The target is a Trm112p-domain-containing protein from Basidiomycota: MVRLITHNILACHVKGCTSNNFPLQLQGVQIELREAEFNPEFLKTFLPKIEWKALVDTAKEARDTSLPLEQPEMLDDEFLKNLHHVLLEIHIEEGTMICPNCKHNYPISNGIPNMLLAEHEVG

The starting binder is a 125-residue nanobody: QVQLQESGGGTVQPGGSLKLSCSAAPEIISSIKGMGWFRQAPGQEREFVAGILARSGYAYYADSVKGRFTISRDNAMNAVYLQMNSVKAEDTAVYYCAAVLGRIRYGAEEDYDYWGQGTQVTVSS

A model of the two together, with the target as the first chain:
């Protein structure tokens, strides 16, 4: 299931597409909210791995503006709960992810992204 | 049988405050996944105001009320509240409480399974 955490780690993997291939651009997406168990230890551990600007920009496309523009140094409970929601509870059920470089389409249907490539596209 | 009951509507001056309450019937409480408030002004379509998730209490808002209104709940979703601060004339509407038992999307009216009867809020000097 594509969540915003999933989107934050996906780059285009078409052969030869090695720059400006992240983040994948969202188009025509349908969002569903599904609650997940709150785990602040996971969030603190994962936080340094997040591409922050991409997460905030993608969240805004999903109509969530709860995250600050800059990654905060203080990790209070409100921030961790907002991060939890944005990262783990926003699901992309339908739509397309598009590489900003090569324009390859990665469609999403029933929450499942088609990341398969044609034979000549595999590097 | 009424499953959601609003209260707290009335007349308030511009810049004032008002708190709306919504109580859920006991038989639906354990099935609620989220609750929200909608409003409808005369001649307008009903619009989303605020929502809250049942388990985490995560709250989300329409842009027109963000920073002025706060949605909250008790621990068991017996009641949901809408604190309205810094009210404006455009906040005049009938306010509806609603509950989602299935899938949740941000403010998608068609996802809400139960609706209250509505409570009038009038902002006037």
């Amino acid at each position: 299931m594509v969540r915003l955490i999933t989107h934050n780690i996906l780059a285009c993997h078409v052969k030869g597409c090695t720059s400006n291939n992240f983040p994948l651009q969202l188009q025509g997406v349908q969002i569903e909210l599904r609650e997940a168990e709150f785990n602040p230890e996971f969030l603190k551990t994962f936080l340094p791995k997040i591409e922050w600007k991409a997460l905030v920009d993608t969240a805004k496309e999903a109509r969530d503006t709860s995250l600050p523009l800059e990654q905060p140094e203080m990790l209070d409970d409100e921030f961790l709960k907002n991060l939890h929601h944005v990262l783990l509870e926003i699901h992309i059920e339908e739509g397309t992810m598009i590489c900003p470089n090569c324009k390859h389409n990665y469609p999403i249907s029933n929450g499942i992204p088609n990341m398969l490539l044609a034979e000549h596209e595999v590097g | 049988q009424v499953q959601l009951q609003e209260s707290g509507g009335g007349t308030v001056q511009p810049g004032g405050s008002l708190k709306l309450s919504c109580s859920a019937a006991p038989e639906i409480i354990s099935s609620i996944k989220g609750m929200g408030w909608f409003r409808q002004a005369p001649g307008q379509e009903r619009e989303f105001v605020a929502g809250i998730l049942a388990r985490s209490g995560y709250a989300y808002y329409a842009d027109s009320v963000k920073g002025r209104f706060t949605i909250s709940r008790d621990n068991a979703m017996n009641a949901v509240y809408l604190q309205m601060n810094s009210v404006k004339a455009e906040d005049t509407a009938v306010y509806y409480c609603a509950a989602v038992l299935g899938r949740i999307r941000y403010g998608a009216e068609e996802d809400y399974d139960y609706w209250g009867q509505g409570t009038q809020v009038t902002v006037s000097s």

Numbering runs sequentially along each chain, without an antibody scheme. All structures and outcomes here are computed, and none has been measured.

The target site combines strand residues Q30 to L33 and I90, loop residues including E35, F38 and R63 to S66, and helical residues including A62, N82, H84, H85 and E89. Acidic side chains are plentiful. The binder's CDR2 gathers L53, R55 and S56 around target E35, while its Y58 reaches target D64 and S66. CDR3 lies along the target strand, and framework K66 hydrogen-bonds to target T65. Each mutant is made from the best design so far, called the template.

The first mutant combines L53->I and A54->F in CDR2 with R103->S in CDR3. Binder L53 rests against target E35, A54 grazes the same residue, and R103 leans on target E32. These swaps are predicted to leave a far weaker binder. No reliable bound arrangement emerges. Crowding by phenylalanine or loss of a positive charge near E32 could be responsible, but the effects cannot be separated.

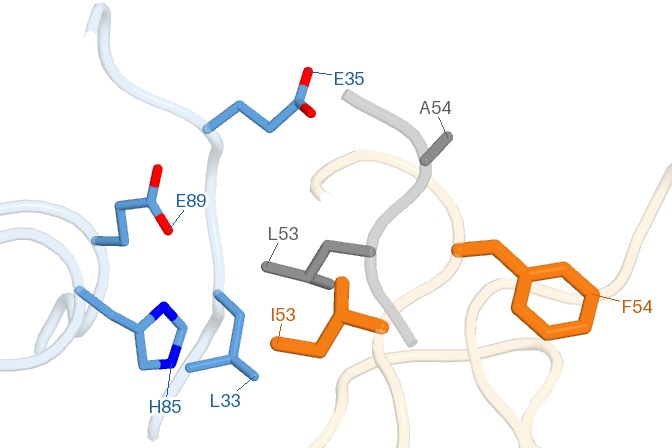
L53->I and A54->F are shown with old side chains in gray, new ones in orange, and target L33, E35, H85 and E89 in blue. Throughout, dashed lines are the polar contacts of just the one model drawn; the text goes by what most predictions agree on, which may be fewer bonds.

Next comes S56->R in CDR2, where the serine hydrogen-bonds to target E35 through both backbone and side chain. Under this swap, predicted affinity goes up. Arginine keeps the backbone bond, lies against target F38 and forms a salt bridge with target E89. Its length and charge probably let it use partners that serine cannot reach. This mutant becomes the template.

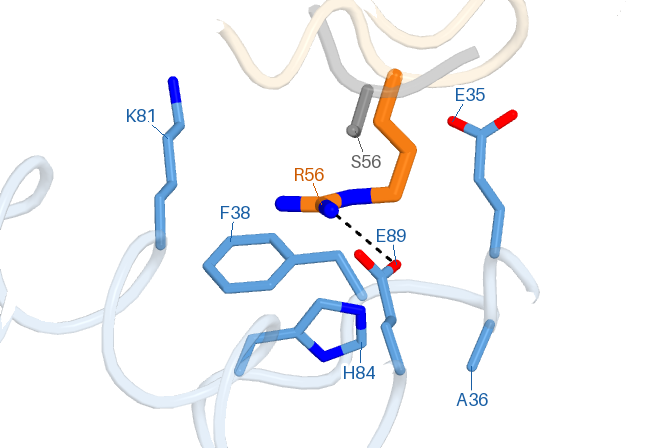
S56->R is shown with target E35, F38, H84 and E89.

R105->L changes a CDR3 residue that only brushes target I31 and E32. The computed verdict is strongly affinity-reducing. The mutant cannot be placed on the target with confidence, and the arginine's sparse contacts do not explain why. Its charge may help near an acidic surface, or it may support the loop's shape.

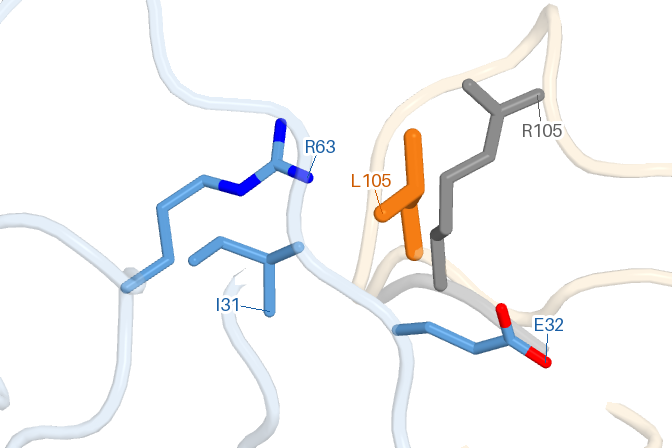
R105->L is shown with target I31, E32 and R63.

L53->M, R56->F and G57->N alter CDR2 together. Binder L53 contacts target E35, G57 skims it, and R56 engages target E35, F38 and E89. Compared with the template, this mutant is predicted to be much the weaker binder. Its new contacts are uncertain. Phenylalanine cannot form the salt bridge, although either accompanying swap could matter as much.

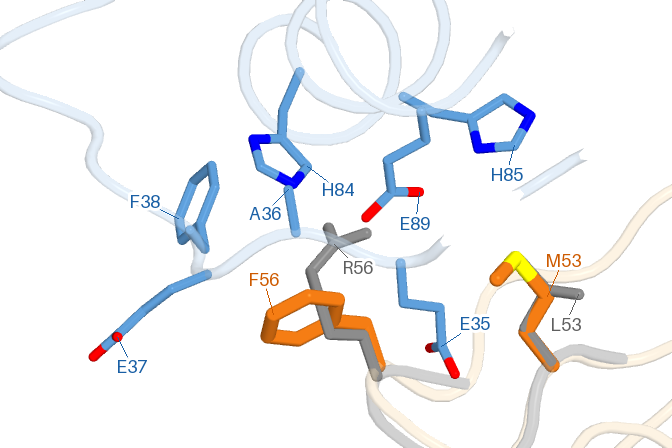
R56->F and L53->M are overlaid on the template's pose near target E35, F38, H85 and E89.

G57->R alone puts a long, charged side chain where the binder's glycine makes glancing contact with target E35. The swap is expected to leave a far weaker binder. No dependable complex is found. Glycine allows backbone angles that other residues resist, so CDR2 may need it to turn properly. Extra positive charge does not seem to help everywhere on this acidic site.

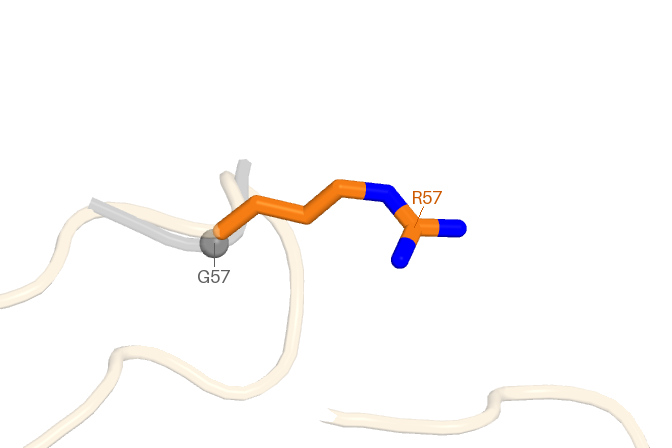
G57->R is overlaid on the template's pose, with no target residue close enough to draw.

The next mutant carries R56->M, R105->W and Y106->M. Binder R56 pairs with target E89, and R105 sits at the interface's edge. Y106, in CDR3, nestles among target residues including L33, A62 and I90 and hydrogen-bonds to target D64 and H85. Modelled affinity falls sharply. The binding geometry is unresolved. The methionines cannot reproduce those polar interactions, but losing R105 might be enough by itself.

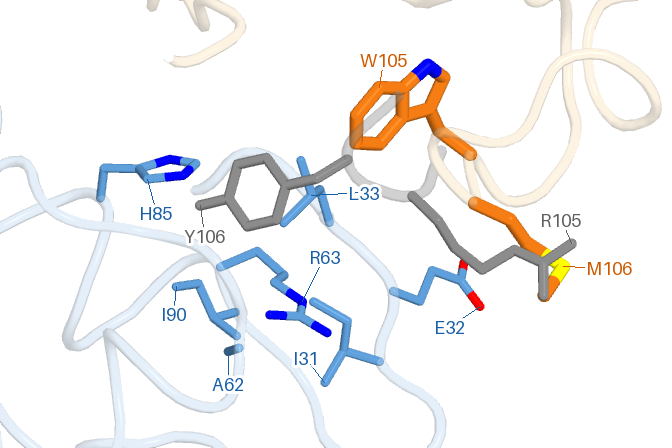
Y106->M and R105->W are overlaid on the template's pose beside target E32, L33, A62, H85 and I90.

L53->A shortens the binder side chain that lies against target E35. The prediction classes it as strongly affinity-reducing. With no trustworthy complex to inspect, a reasonable inference is that leucine's bulk fills space at the interface or braces CDR2, and alanine is too small to do so.

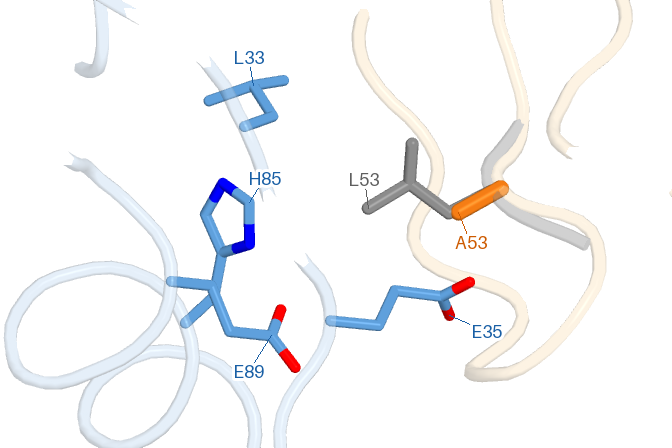
L53->A is overlaid on the template's pose with target L33, E35, H85 and E89.

L53->R, R105->P and Y106->H involve both binder loops. The leucine meets target E35, the arginine lightly touches target I31 and E32, and the tyrosine bonds to target D64 and H85. Set against the template, the mutant is computed to bind far more weakly. It has no well-defined placement. Proline may distort CDR3, histidine lacks tyrosine's reach, and arginine may fit poorly in leucine's space, but none can be singled out.

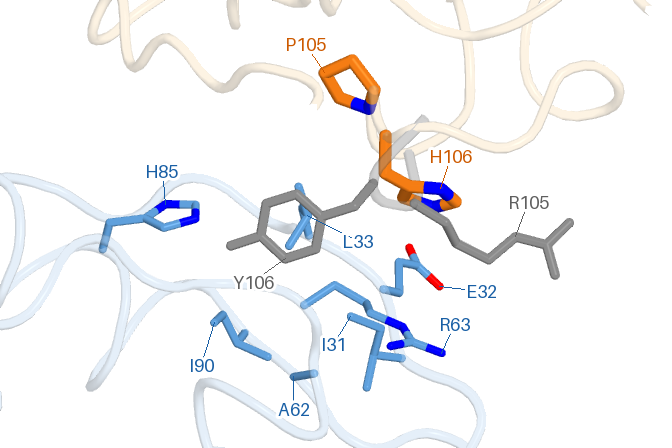
Y106->H and R105->P are overlaid on the template's pose near target I31, E32, L33, H85 and I90.

L53->E replaces the binder's nonpolar contact to target E35 with an acidic side chain. This is predicted to leave a much weaker binder. No convincing complex results. Repulsion from E35 is plausible, but uncharged alanine also fares badly, so the simpler reading is that the position needs leucine's size and hydrophobicity.

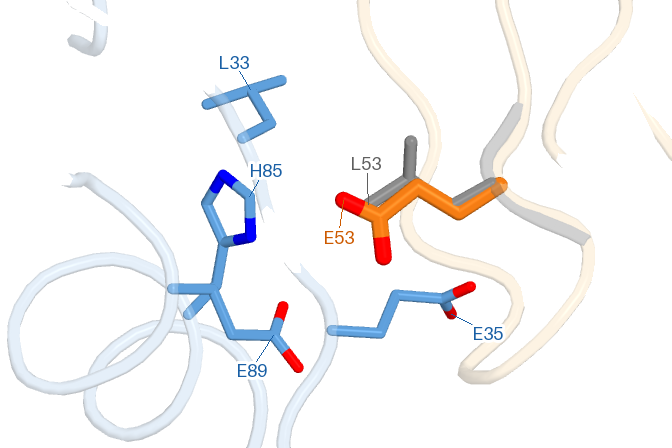
L53->E is overlaid on the template's pose with target L33, E35, H85 and E89.

Y58->S changes the CDR2 tyrosine that hydrogen-bonds to target D64 and S66 and rests on target H85. Under this swap, computed affinity drops steeply. The serine's contacts cannot be assigned. It retains a hydroxyl, but probably cannot hold it far enough out, and it has no ring to lay against the histidine.

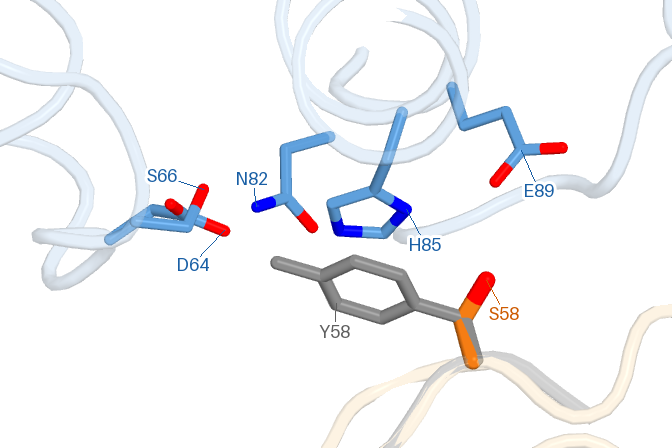
Y58->S is overlaid on the template's pose among target D64, S66, N82 and H85.

L101->V, I104->L and A108->V are all nonpolar swaps in CDR3. Binder I104 meets target L33 through packing and a backbone-to-backbone hydrogen bond, while L101 and A108 have no persistent target contact. The combination is predicted to be affinity-enhancing. L104 keeps both interactions and neither valine gains a steady partner, so these contacts do not explain the gain. A better-settled loop is one possibility, with no single swap earning the credit. All three join R56 in the template.

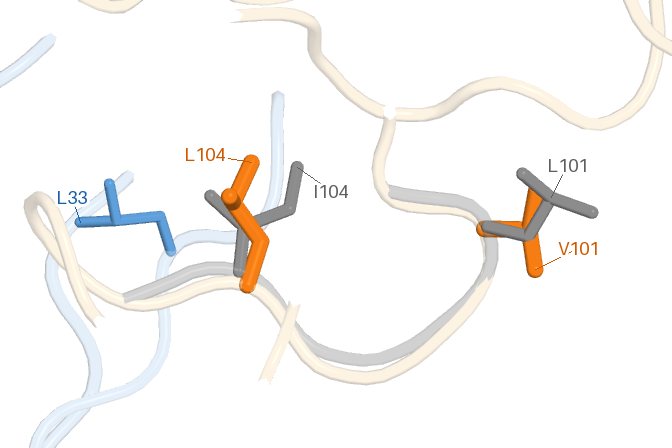
I104->L and L101->V are shown with target L33.

G57->A, R105->Y and Y106->W follow. In this template, binder G57 grazes target E35, R105 brushes target I31 and L33, and Y106 still bonds to target D64 and H85. The mutant is modelled as by far the weaker binder of the two. Its position on the target is uncertain. Tryptophan is bulkier than tyrosine and lacks its hydroxyl, but positions 57 and 105 are each sensitive alone, so the loss cannot be pinned on it.

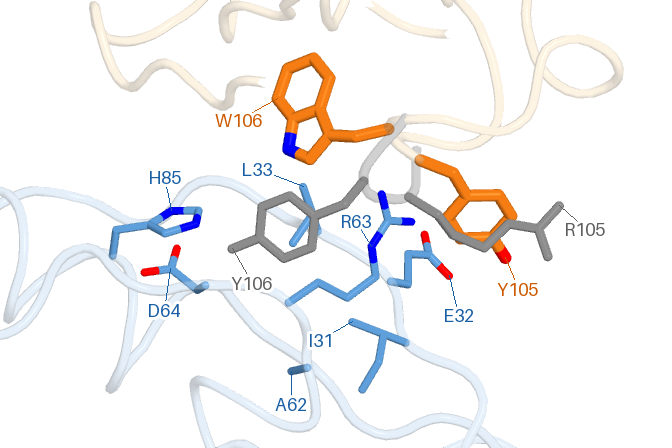
Y106->W and R105->Y are overlaid on the template's pose near target I31, L33, D64 and H85.

Y106->P changes only the CDR3 tyrosine, which sits against target L33, A62, R63, D64 and I90 and hydrogen-bonds to D64 and H85. Swapping in proline is expected to leave a weaker binder. Proline touches target I31 and L33, and binder Y60 gains a contact with target L33. This packing apparently does not make up for the lost hydrogen bonds and the ring's broader reach.

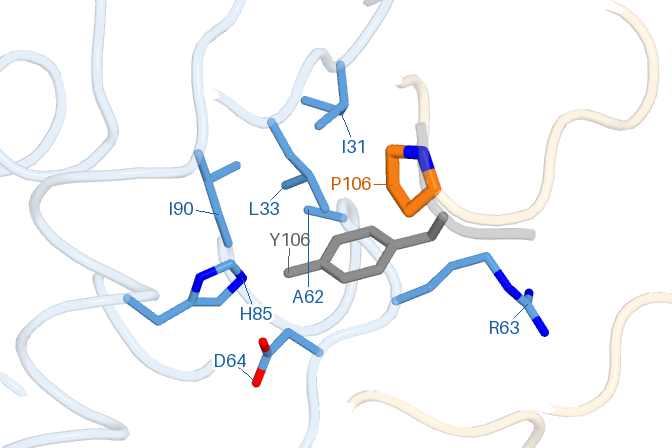
Y106->P is shown with target I31, L33, A62, D64, H85 and I90.

L53->A is now applied to the template with the revised CDR3, where the leucine still leans on target E35. Predicted affinity goes down a long way. Again no reliable complex appears, suggesting that the CDR3 swaps do not relieve the need for leucine's bulk in CDR2.

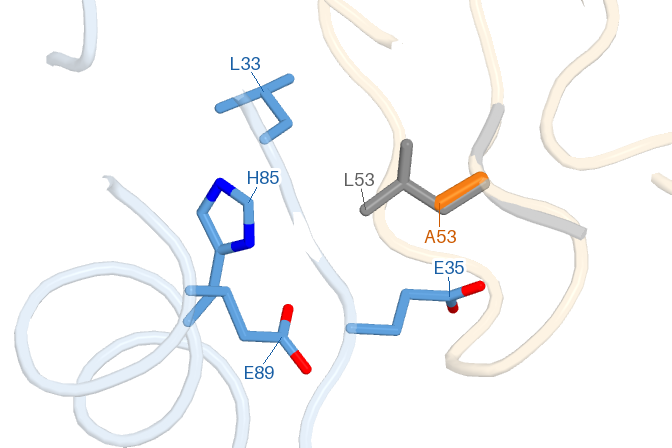
L53->A is overlaid on the current template's pose with target L33, E35, H85 and E89.

Another mutant combines Y58->L, R103->Y and Y106->L. Both binder tyrosines hydrogen-bond to target D64, while R103 bonds to target Q30 and lies along target E32. The computed effect is strongly affinity-reducing. No new contacts can be stated with confidence. Leucines cannot replace the tyrosines' side-chain hydrogen bonds, which likely contributes, although a positive charge is lost at the same time.

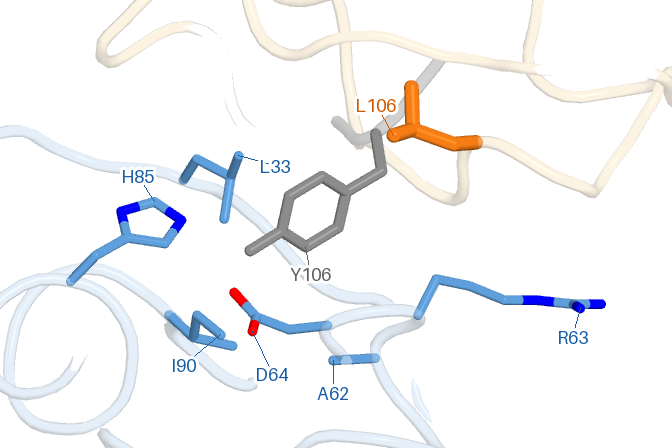
Y106->L is shown with target L33, A62, R63, D64, H85 and I90.

The best design overall carries S56->R, L101->V, I104->L and A108->V. It is predicted to bind far better than the start, with moderate confidence in its modelled interface.

Its sequence is: QVQLQESGGGTVQPGGSLKLSCSAAPEIISSIKGMGWFRQAPGQEREFVAGILARRGYAYYADSVKGRFTISRDNAMNAVYLQMNSVKAEDTAVYYCAAVVGRLRYGVEEDYDYWGQGTQVTVSS

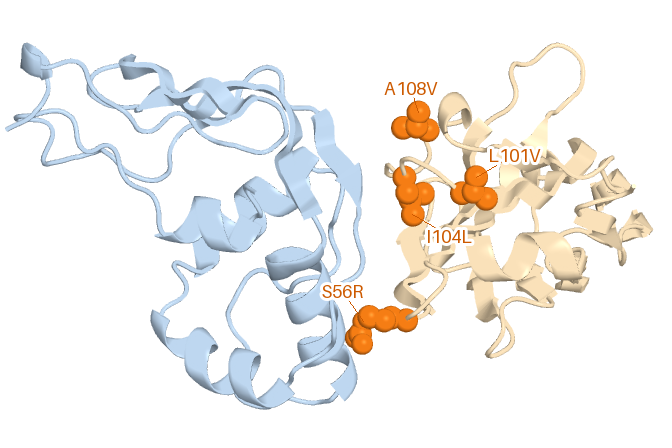
The whole final complex shows the target in pale blue and the binder in pale orange, with side chains that differ from the start as orange spheres.

For this target, the predictions favor a binder that surrounds target E35 with CDR2, using leucine at 53, the hydrogen bonds of R55, and a long, positive arginine at 56 that also reaches target F38, H84 and E89. They favor tyrosines at binder positions 58 and 106, whose rings provide packing while their hydroxyls can bond around target D64. Along the target strand, binder R103 meets Q30 and E32, and a nonpolar residue at 104 pairs its backbone with target L33. Leucine there does best in company with valines at 101 and 108. Binder K66 keeps its bond to target T65, though neither it nor R55 is tested by a swap.

The predictions argue against shrinking binder L53 or making it acidic, and against giving up either tyrosine. They also favor keeping G57 and R105, which appear to matter much more than their faint contacts suggest.